The target is the 16S rRNA (guanine(966)-N(2))-methyltransferase RsmD from Verrucomicrobiae.

Target sequence: MRVITGLAGGQPLKVPRSLTRPTTDRVREAVFSSLGDLVSGARVLDLYAGSGALGIESLSRGAASVLFVEESTTACRIIEENLLSTRLAGGMVRPGRVSQILRSLPSSPGFDLIFADPPYARGPEEREELKTLLETPTLPTLLRPGGCFVLESWSKSRLPPAPVWHSLRERRYGETLVTYLALAKDQVPGEGDSSDSP

Starting binder, a nanobody: ELQLVESGGGLVQAGGSLTVSCAASGFPIGTSIMGWSRQAPGKERELVAGINPLILIQYADTVKGRFTISRDNAKNTLYLQMNSLKPEDTAMYYCARLRSKDLTDVRNIMYWGQGTQVTVSG

Here is the predicted structure of the unmutated complex.
């Protein structure tokens, strides 16, 4: 695993031994290609951070700051080691369970990008766990207007309805589904025409 | 290198329609935060429309419902379709690449083109 592009491009990243399905370089490259200019200068929240690969890629591409939320003390140390070895500034590790940390975070100034790659087991239970995450009352308050919530899930999952969220884009990479969510209140009725092609 | 070239401006009667274009070179608009700003005589520059890589669109209140921003990634071209034009829409219109999602702050403009004049008579 390595940083793909930016200030620390090509540098190796340590991965926790307990991390069973780390996001591949292919998926990370595709996510950051889709985000484009949204990353530079962004305040980033990396939920279920694991090795910190998503947040570290953000910093390498010019994000202003990343808060890494990770429950495992071993994974937290690996994130800190990766931040040191890449010499990237602006990263802070918050150890703890995502559900608890989300309740404690202030809504101001908020985040421009939120990543979540939750470690849910594949299968029918994933939909209920995703529903719980999407319905977390503080989560939409942490996203700044015009911000994006990038959620990774199993490719056969269909996200449960969540009125607060609007899906801007969905992309499948093997068995991974990446969903790009915005606050429903940020949508402009009668959006302009676009010939955008993935 | 990096260029933004606006075109399509002109003279139009009040109530009419006009589309301005911006040909971009040196970077892909499909992964950029792009917008249109304008500056009327004696007024400060304002952002009127913006589009991000994920097609989240914003408009200034003064143009909502009348203006439509769009892009063609294959042609690397940004558009602003302006309907129901009013004399107060008379301005130099600039295509812009933006630093951030805050489309209300002109200090977020990274760079802009030479502009195209739109004049609404009547």
């Amino acid at each position: 695993m390595r940083v793909i592009t930016g200030l620390a491009g090509g540098q190796p990243l340590k991965v926790p031994r307990s991390l069973t399905r780390p996001t591949t370089d292919r998926v990370r490259e595709a996510v950051f290609s889709s985000l484009g200019d949204l990353v530079s200068g962004a305040r980033v929240l990396d939920l279920y951070a694991g090795s910190g690969a998503l947040g570290i890629e953000s910093l390498s591409r010019g994000a202003a700051s990343v808060l890494f939320v990770e429950e495992s003390t071993t994974a937290c140390r690996i994130i800190e080691e990766n931040l040191l070895s890449t010499r990237l500034a602006g990263g802070m590790v918050r150890p703890g369970r995502v559900s608890q940390i989300l309740r404690s975070l202030p809504s101001s100034p908020g985040f421009d990008l939120i990543f979540a790659d939750p470690p849910y087991a594949r299968g029918p239970e994933e939909r209920e766990e995703l529903k719980t995450l999407l319905e977390t009352p503080t989560l939409p308050t942490l996203l700044r207007p015009g911000g994006c919530f990038v959620l990774e899930s199993w490719s056969k999952s269909r996200l449960p309805p969540a009125p607060v969220w609007h899906s801007l884009r969905e992309r499948r990479y093997g068995e991974t589904l990446v969903t790009y969510l915005a606050l429903a209140k940020d949508q402009v009725p009668g959006e302009g025409d676009s010939s955008d092609s993935p | 290198e990096l260029q933004l070239v606006e075109s399509g401006g002109g003279l139009v009667q009040a109530g009419g329609s006009l589309t301005v274009s911006c040909a971009a070179s040196g970077f892909p608009i499909g992964t950029s935060i792009m917008g249109w700003s304008r500056q009327a005589p004696g007024k400060e520059r304002e952002l009127v429309a913006g589009i991000n890589p994920l097609i989240l669109i914003q408009y200034a209140d003064t143009v909502k419902g009348r203006f439509t921003i769009s892009r063609d990634n294959a042609k690397n071209t940004l558009y602003l379709q302006m309907n129901s034009l009013k004399p107060e829409d008379t301005a130099m219109y600039y295509c812009a690449r933006l630093r951030s999602k805050d489309l209300t702050d002109v200090r977020n403009i990274m760079y802009w083109g030479q502009g195209t004049q739109v004049t609404v008579s009547g």

All structures here are computed models, and the changes in binding are predictions that no experiment has checked.

## Design 1: Positions 53 and 97

The starting nanobody, which serves as the first baseline, receives two substitutions: Pro53 to Ile in CDR2 and Arg97 to Thr in CDR3. Pro53 rests against the target's Leu35 and Leu38 and hydrogen-bonds through its backbone to target Arg169, while Arg97 forms a salt bridge with target Asp37.

The result is a large predicted loss. The model no longer places the binder with confidence, so no new contacts can be read. Removing either the rigid ring or the charge pair could be responsible.

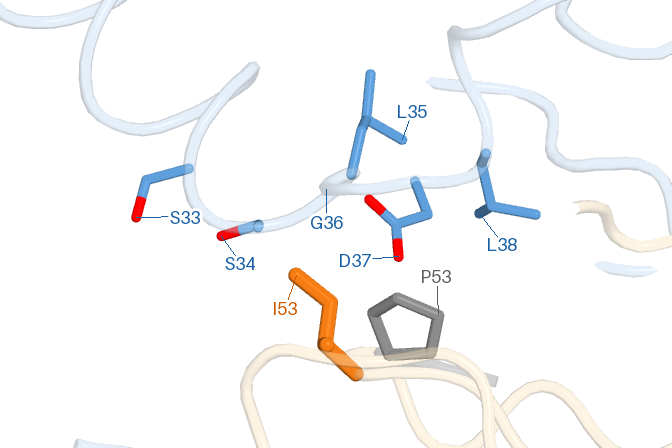
Pro53 to Ile near target residues Ser33 through Leu38, with the old side chain gray, the new one orange and the target's residues blue. The close-ups each come from a single predicted structure, whose polar contacts are dashed; the text counts only contacts that most of the models share.

## Design 2: Positions 57 and 97

Ile57 to Pro in CDR2 is paired with Arg97 to Ala. The isoleucine only grazes the target's Val188, Glu191 and Gly192, whereas the arginine pairs with target Asp37.

A large loss is predicted here too, with no dependable binding geometry. Both designs that shorten residue 97 fare badly, which suggests that its salt bridge matters, although proline at 57 may also distort CDR2.

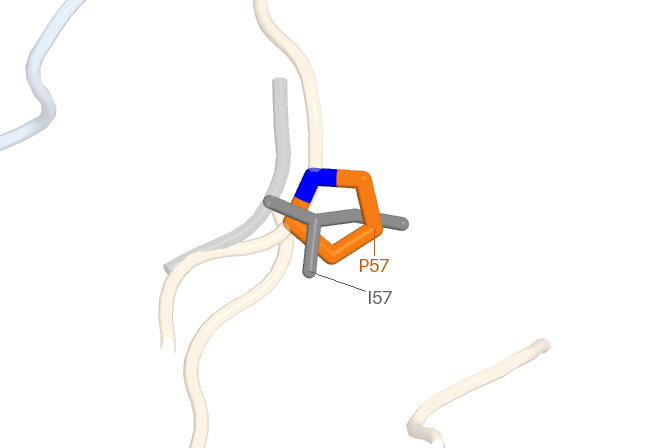
Ile57 to Pro, with the old binder superimposed on the new pose and no target residue near enough to draw.

## Design 3: Positions 32 and 55

This design combines Ser32 to Phe in CDR1 with Ile55 to Glu in CDR2. Ser32 makes marginal contact with target Asp37, and Ile55 leans on target Asp196.

Predicted binding is essentially unchanged, and the baseline stays. Phe32 packs against target Asp37, but the binder's Ile33 loses both its backbone hydrogen bond and its packing with that residue. Glu55 finds no lasting partner. The contacts made and broken may roughly cancel.

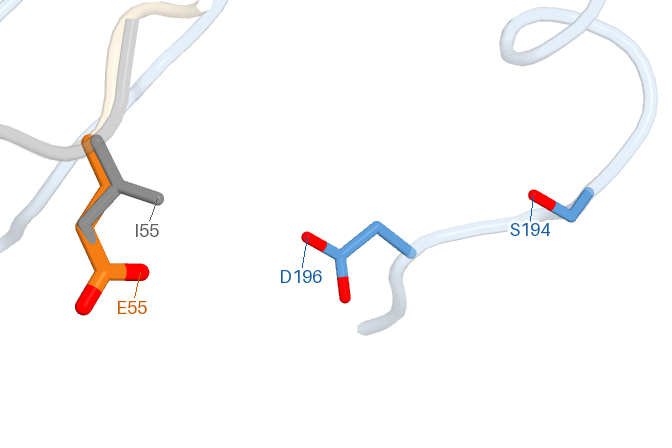
Ile55 to Glu beside target Ser194 and Asp196.

## Design 4: Phenylalanine at 53

Pro53 to Phe is made alone, putting an aromatic ring where proline meets the target's Leu35, Leu38 and Arg169.

This single substitution brings a large predicted loss and leaves the binder's placement uncertain. Phenylalanine generally suits leucine neighbors, so hydrophobic character seems insufficient here. The site probably depends on proline's compact shape or its restraint of the backbone.

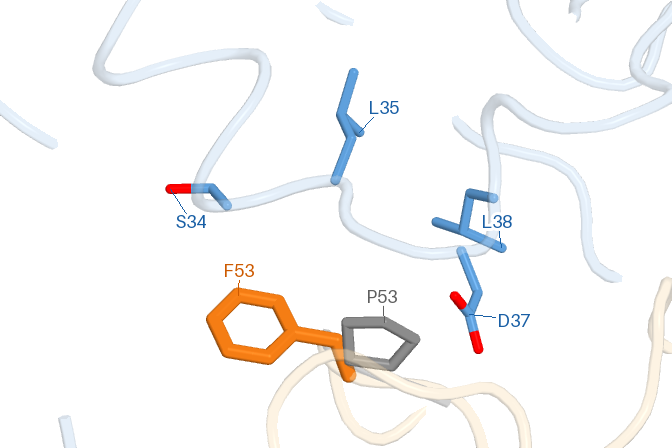
Pro53 to Phe with target Ser34, Leu35, Asp37 and Leu38.

## Design 5: Tyrosine at 53

Pro53 to Tyr replaces the same proline, next to target Leu35 and Leu38, with a ring bearing a hydroxyl group.

Again the predicted loss is large, and no reliable complex emerges. The added capacity for hydrogen bonding apparently cannot make up for greater bulk or a looser loop.

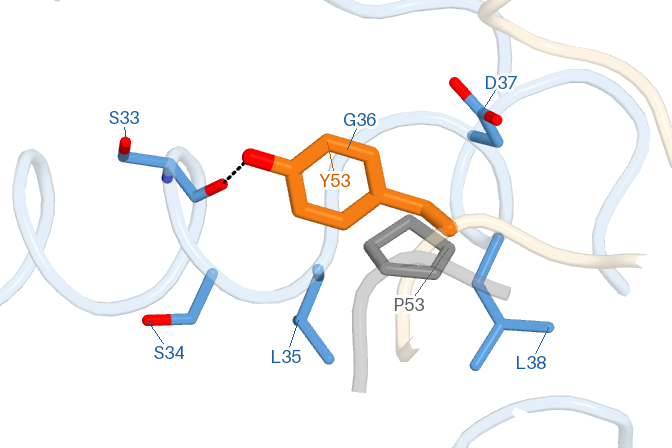
Pro53 to Tyr along the target stretch from Ser33 to Leu38.

## Design 6: Positions 32 and 53

Ser32 to Tyr accompanies Pro53 to Trp. The serine lies at the edge of target Asp37, and the proline sits on target Leu35 and Leu38.

The pair produces a large predicted loss, with a pose too uncertain to interpret. Given the other aromatic residues tried at 53, tryptophan is a plausible cause, though Tyr32 may contribute.

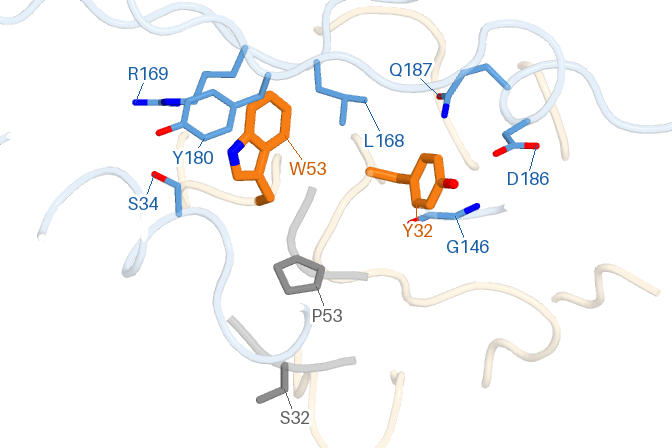
Pro53 to Trp and Ser32 to Tyr, with target residues including Ser34, Leu168, Arg169 and Tyr180.

## Design 7: Valine at 55

Ile55 to Val removes one carbon from the CDR2 side chain that touches target Asp196.

A predicted gain follows, and this design becomes the baseline. Val55 packs against target Gly192 instead. A long hydrocarbon side chain has little to offer an aspartate, and a smaller one may fit more easily beside this polar target loop.

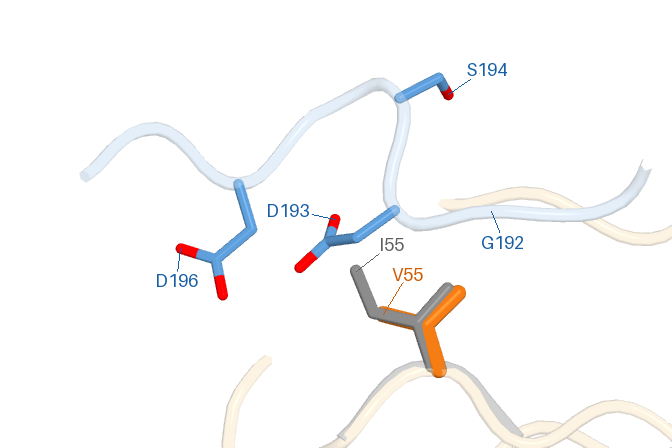
Ile55 to Val near target Gly192, Asp193, Ser194 and Asp196.

## Design 8: Positions 56 and 59

Both substitutions lie in CDR2: Leu56 to Lys and Tyr59 to Phe. In the baseline, Leu56 contacts the target's Gly146, Leu168, Ala182, Asp186 and Gln187, and Tyr59 lies against target Val188.

Together they give a large predicted loss, and the model cannot settle on a bound arrangement. Lysine may carry its charge into a partly nonpolar site, or the tyrosine hydroxyl may matter in a way the contacts do not reveal.

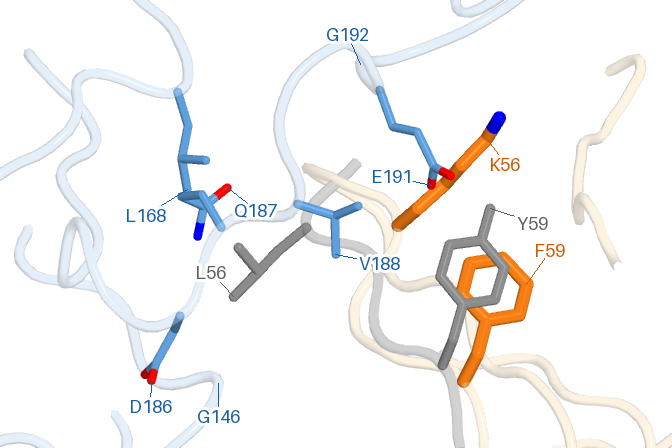
Leu56 to Lys and Tyr59 to Phe, with target residues including Gly146, Leu168, Asp186 and Val188.

## Design 9: Positions 31 and 97

Thr31 to His in CDR1 is joined by Arg97 to Tyr. Both original residues hold target Asp37, the threonine through a hydrogen bond between backbones and the arginine through its salt bridge.

The design shows a predicted loss. His31 keeps the backbone bond, and Tyr97 hydrogen-bonds to the aspartate, but the binder's Ile33 loses its own backbone bond there. A neutral hydroxyl is probably a poorer partner for the carboxylate than arginine, although the histidine's effect cannot be separated.

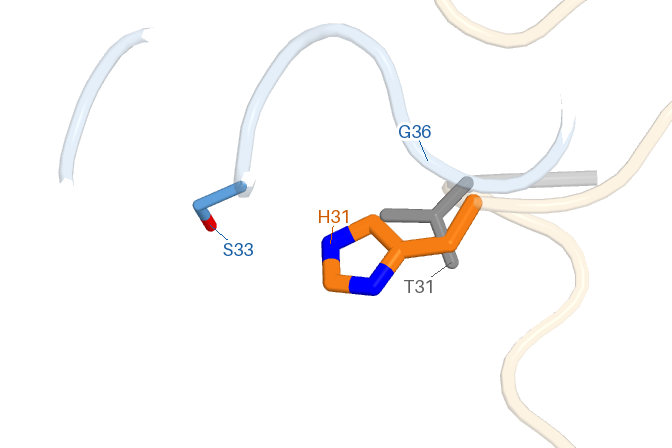
Thr31 to His beside target Ser33 and Gly36.

## Design 10: Positions 31 and 58

Here Thr31 to Arg comes with Gln58 to Val in CDR2. Thr31 bonds to the backbone of target Asp37, while Gln58 just brushes target Val188.

Relative to the baseline, this is a predicted loss. Arg31 retains the backbone bond and adds packing against target Ser33, but it also approaches target Arg61. Val58 makes no persistent contact. Repulsion between the two arginines may outweigh the extra packing.

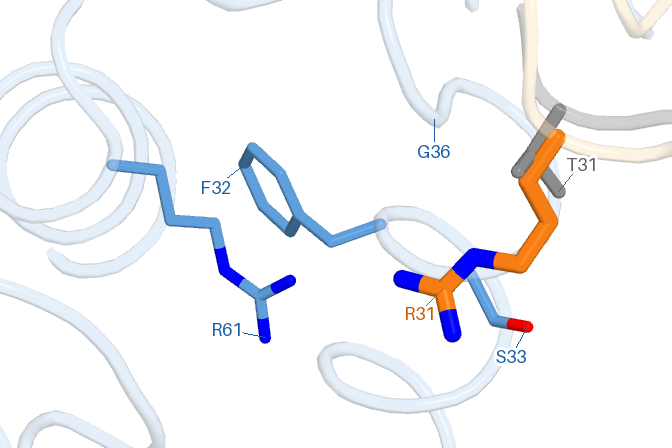
Thr31 to Arg with target Phe32, Ser33, Gly36 and Arg61.

## Design 11: Asparagine at 32

Ser32 to Asn modestly enlarges a CDR1 residue that scarcely reaches target Asp37.

The predicted loss is large, and the binder has no trustworthy pose. The contacts do not explain this. Size alone is an unlikely reason, since the larger phenylalanine is tolerated in design 3.

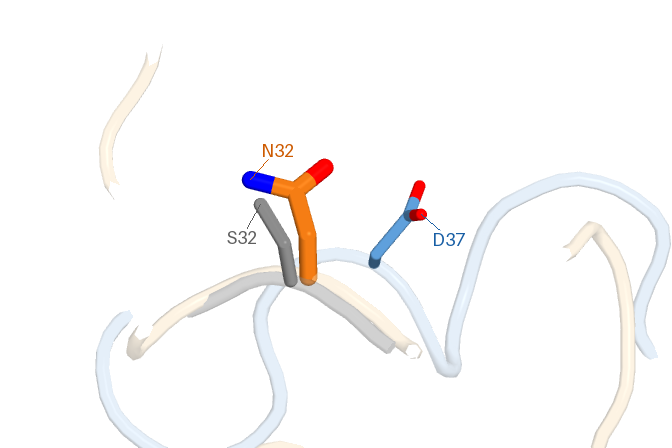
Ser32 to Asn next to target Asp37.

## Design 12: Positions 56 and 100

Leu56 to Arg in CDR2 and Ser100 to Arg in CDR3 add two positive charges. Leu56 sits among the target's Gly146, Leu168, Ala182, Asp186 and Gln187, while Ser100 has no regular target partner.

The combination yields a predicted gain and becomes the baseline, with Val55 retained. In a shifted pose, Arg56 still packs against target Gly146, Leu168 and Ala182, hydrogen-bonds to the backbone of target Gly147, and forms a salt bridge with target Glu191. Arg100 pairs with target Asp112. The binder's Val55 now touches target Glu191 and shares a backbone hydrogen bond with target Gly192, while the backbone of binder Ile57 bonds to that same glutamate.

Matching two acidic sites is a likely benefit, but neither arginine can be credited alone. Since the design with Lys56 fares badly, positive charge at 56 may not be enough in itself.

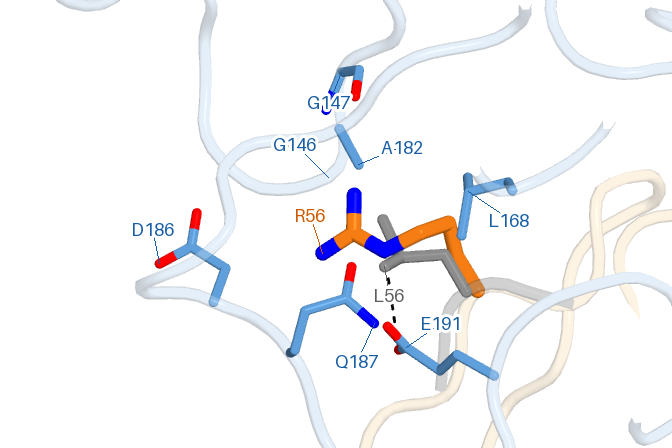
Leu56 to Arg, with target residues including Gly146, Gly147, Leu168, Ala182 and Glu191.

## Design 13: Positions 32 and 33

Ser32 to Arg and Ile33 to Tyr alter adjacent CDR1 residues. Ser32 lightly touches target Asp37. Ile33 bonds to that aspartate through its backbone and packs against both it and target Leu38.

The prediction is a loss. Arg32 lies against target Asp37 without forming a salt bridge. Tyr33 keeps the backbone bond and the leucine contact but no longer packs against the aspartate, and binder Leu54 parts from target Leu168. Extra bulk in CDR1 may disturb the seating of CDR2.

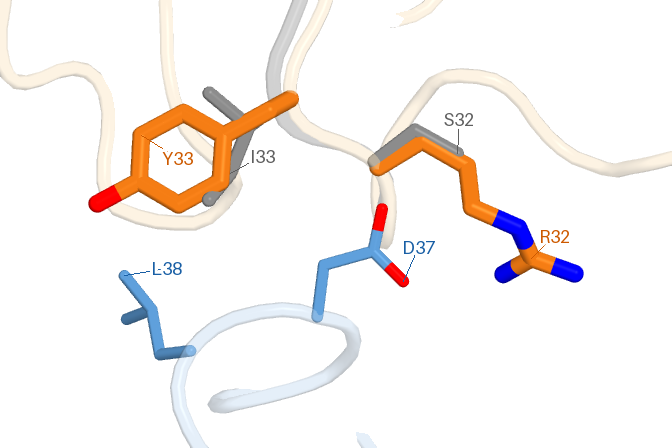
Ile33 to Tyr and Ser32 to Arg beside target Asp37 and Leu38.

## Design 14: Positions 55 and 101

Val55 to Gly and Lys101 to Gly remove side chains from CDR2 and CDR3. Val55 contacts target Glu191 and Gly192 and bonds to the latter's backbone. Lys101 has no stable contact with the target.

This brings a predicted gain, and both glycines enter the baseline. Gly55 only skims the valine's former partners, and Arg56 gives up its contacts with target Gly147 and Ala182. Arg100, however, gains a hydrogen bond to the backbone of target Ser40 and packing against target Ala42 and Asp112.

Glycine at 101 may let the neighboring arginine settle more closely, while glycine at 55 continues the trend toward smaller size seen in design 7. Their separate contributions are unknown.

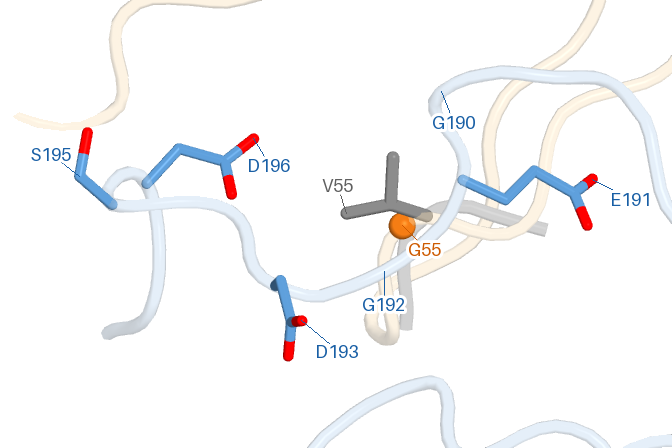
Val55 to Gly, with target residues including Glu191, Gly192 and Asp196.

## Design 15: Positions 56 and 57

Arg56 to Tyr and Ile57 to Phe place two aromatic rings in CDR2. Arg56 at this stage rests on target Gly146 and Leu168, and Ile57 meets target Glu191 through packing and a backbone hydrogen bond.

Little difference is predicted, so the baseline is kept. Tyr56 preserves the arginine's packing and also reaches target Ala182, Asp186 and Gln187. Phe57 lies against target Val188 and Glu191, and its backbone bond moves to target Gln187. Broader packing seems to offer a comparable fit without a charge at 56.

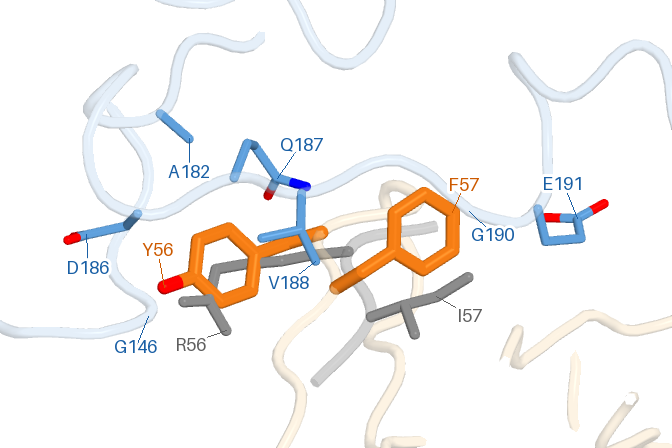
Arg56 to Tyr and Ile57 to Phe, with target residues including Gly146, Gln187, Val188 and Glu191.

## Design 16: Positions 33 and 56

Ile33 to Phe is combined with Arg56 to Met. The isoleucine contacts target Asp37 and Leu38, and the arginine contacts target Gly146 and Leu168.

A predicted loss results. Phe33 keeps the packing but lacks the backbone bond to target Asp37, and Met56 touches target Gly146 and Gln187 but not Leu168. Binder Thr31 gains contact with target Gly36, while binder Asn52 and Pro53 separate from target Leu38 and Leu35, respectively. The larger residue at 33 may pry these neighbors away, though methionine could share the cost.

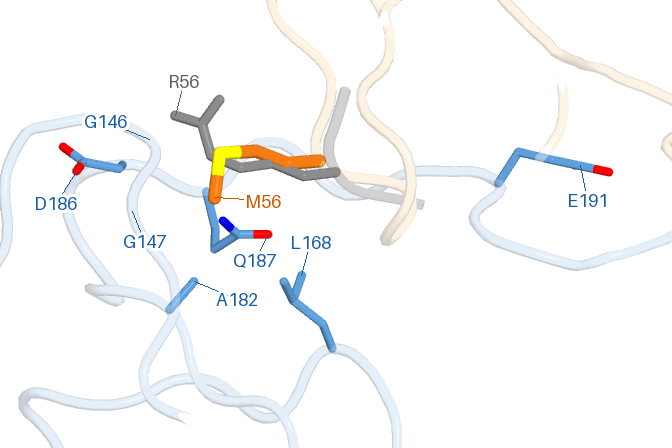
Arg56 to Met, with target residues including Gly146, Leu168 and Gln187.

## Design 17: Proline at 33

Ile33 to Pro changes only the CDR1 residue that packs against target Asp37 and Leu38 and makes a backbone hydrogen bond to the aspartate.

The substitution leads to a predicted loss. Pro33 hardly reaches either partner, and the bond disappears, as expected for a residue with no amide hydrogen. Binder Pro53 loses target Leu35, and binder Leu54 takes up that leucine while losing target Arg169. New hydrogen bonds, from binder Ser32 to target Asp37 and from binder Arg100 to the backbone of target Leu38, apparently do not compensate.

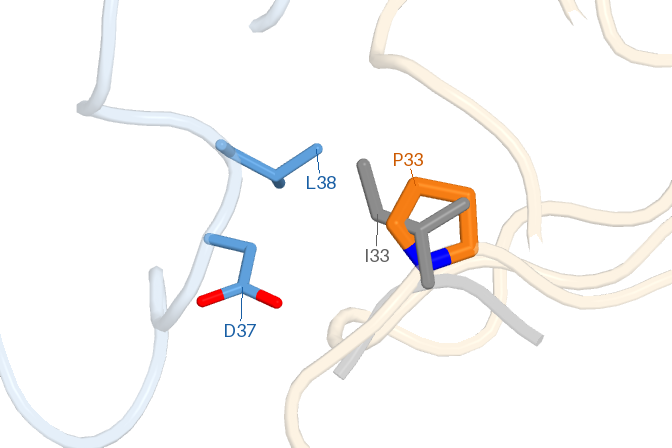
Ile33 to Pro next to target Asp37 and Leu38.

## What the target favors

The best of the series is design 14, a large predicted gain over the starting nanobody, with an interface modeled at moderate confidence. It carries Ile55 to Gly, Leu56 to Arg, Ser100 to Arg and Lys101 to Gly.

Its sequence: ELQLVESGGGLVQAGGSLTVSCAASGFPIGTSIMGWSRQAPGKERELVAGINPLGRIQYADTVKGRFTISRDNAKNTLYLQMNSLKPEDTAMYYCARLRRGDLTDVRNIMYWGQGTQVTVSG

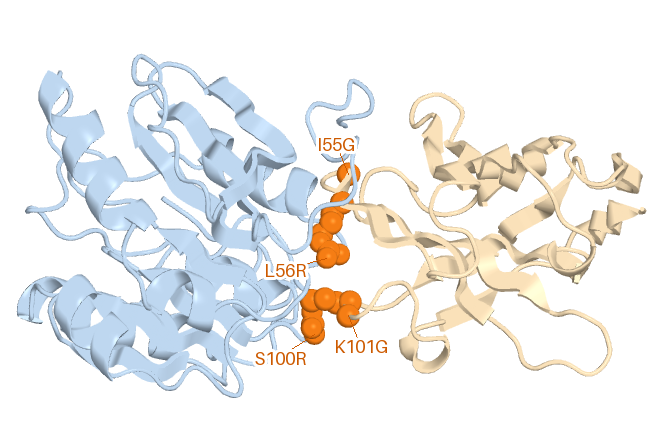
The whole final complex, with the target pale blue, the binder pale orange and the side chains that differ from the start as orange spheres.

The predictions favor a binder built around the target's Asp37 and Leu38. The aspartate takes a salt bridge from binder Arg97 and backbone hydrogen bonds from binder Thr31 and Ile33. The leucine is surrounded by binder Ile33, Asn52, Pro53, Leu54 and Arg100. Leu54, which is never varied, extends this largely nonpolar contact to target Cys148, Leu168 and Tyr180. In this center, the models prefer isoleucine at 33, proline at 53 and arginine at 97.

Farther out, the favored combination has Arg100 paired with target Asp112, glycine beside it at 101, and a small residue at 55. Position 56 appears to suit a side chain that reaches target Gly146 and Leu168, whether arginine or, alongside Phe57, tyrosine. Binder Tyr59 rests on target Val188, and the framework's Arg71 forms a salt bridge with target Asp196.

The predictions argue against aromatic residues at binder position 53, proline at 33 and asparagine at 32. With less certainty, because the substitutions come in pairs, they also disfavor removing Arg97, placing an aromatic ring at 33, bringing a positive charge at 31 near target Arg61, and combining Lys56 with Phe59.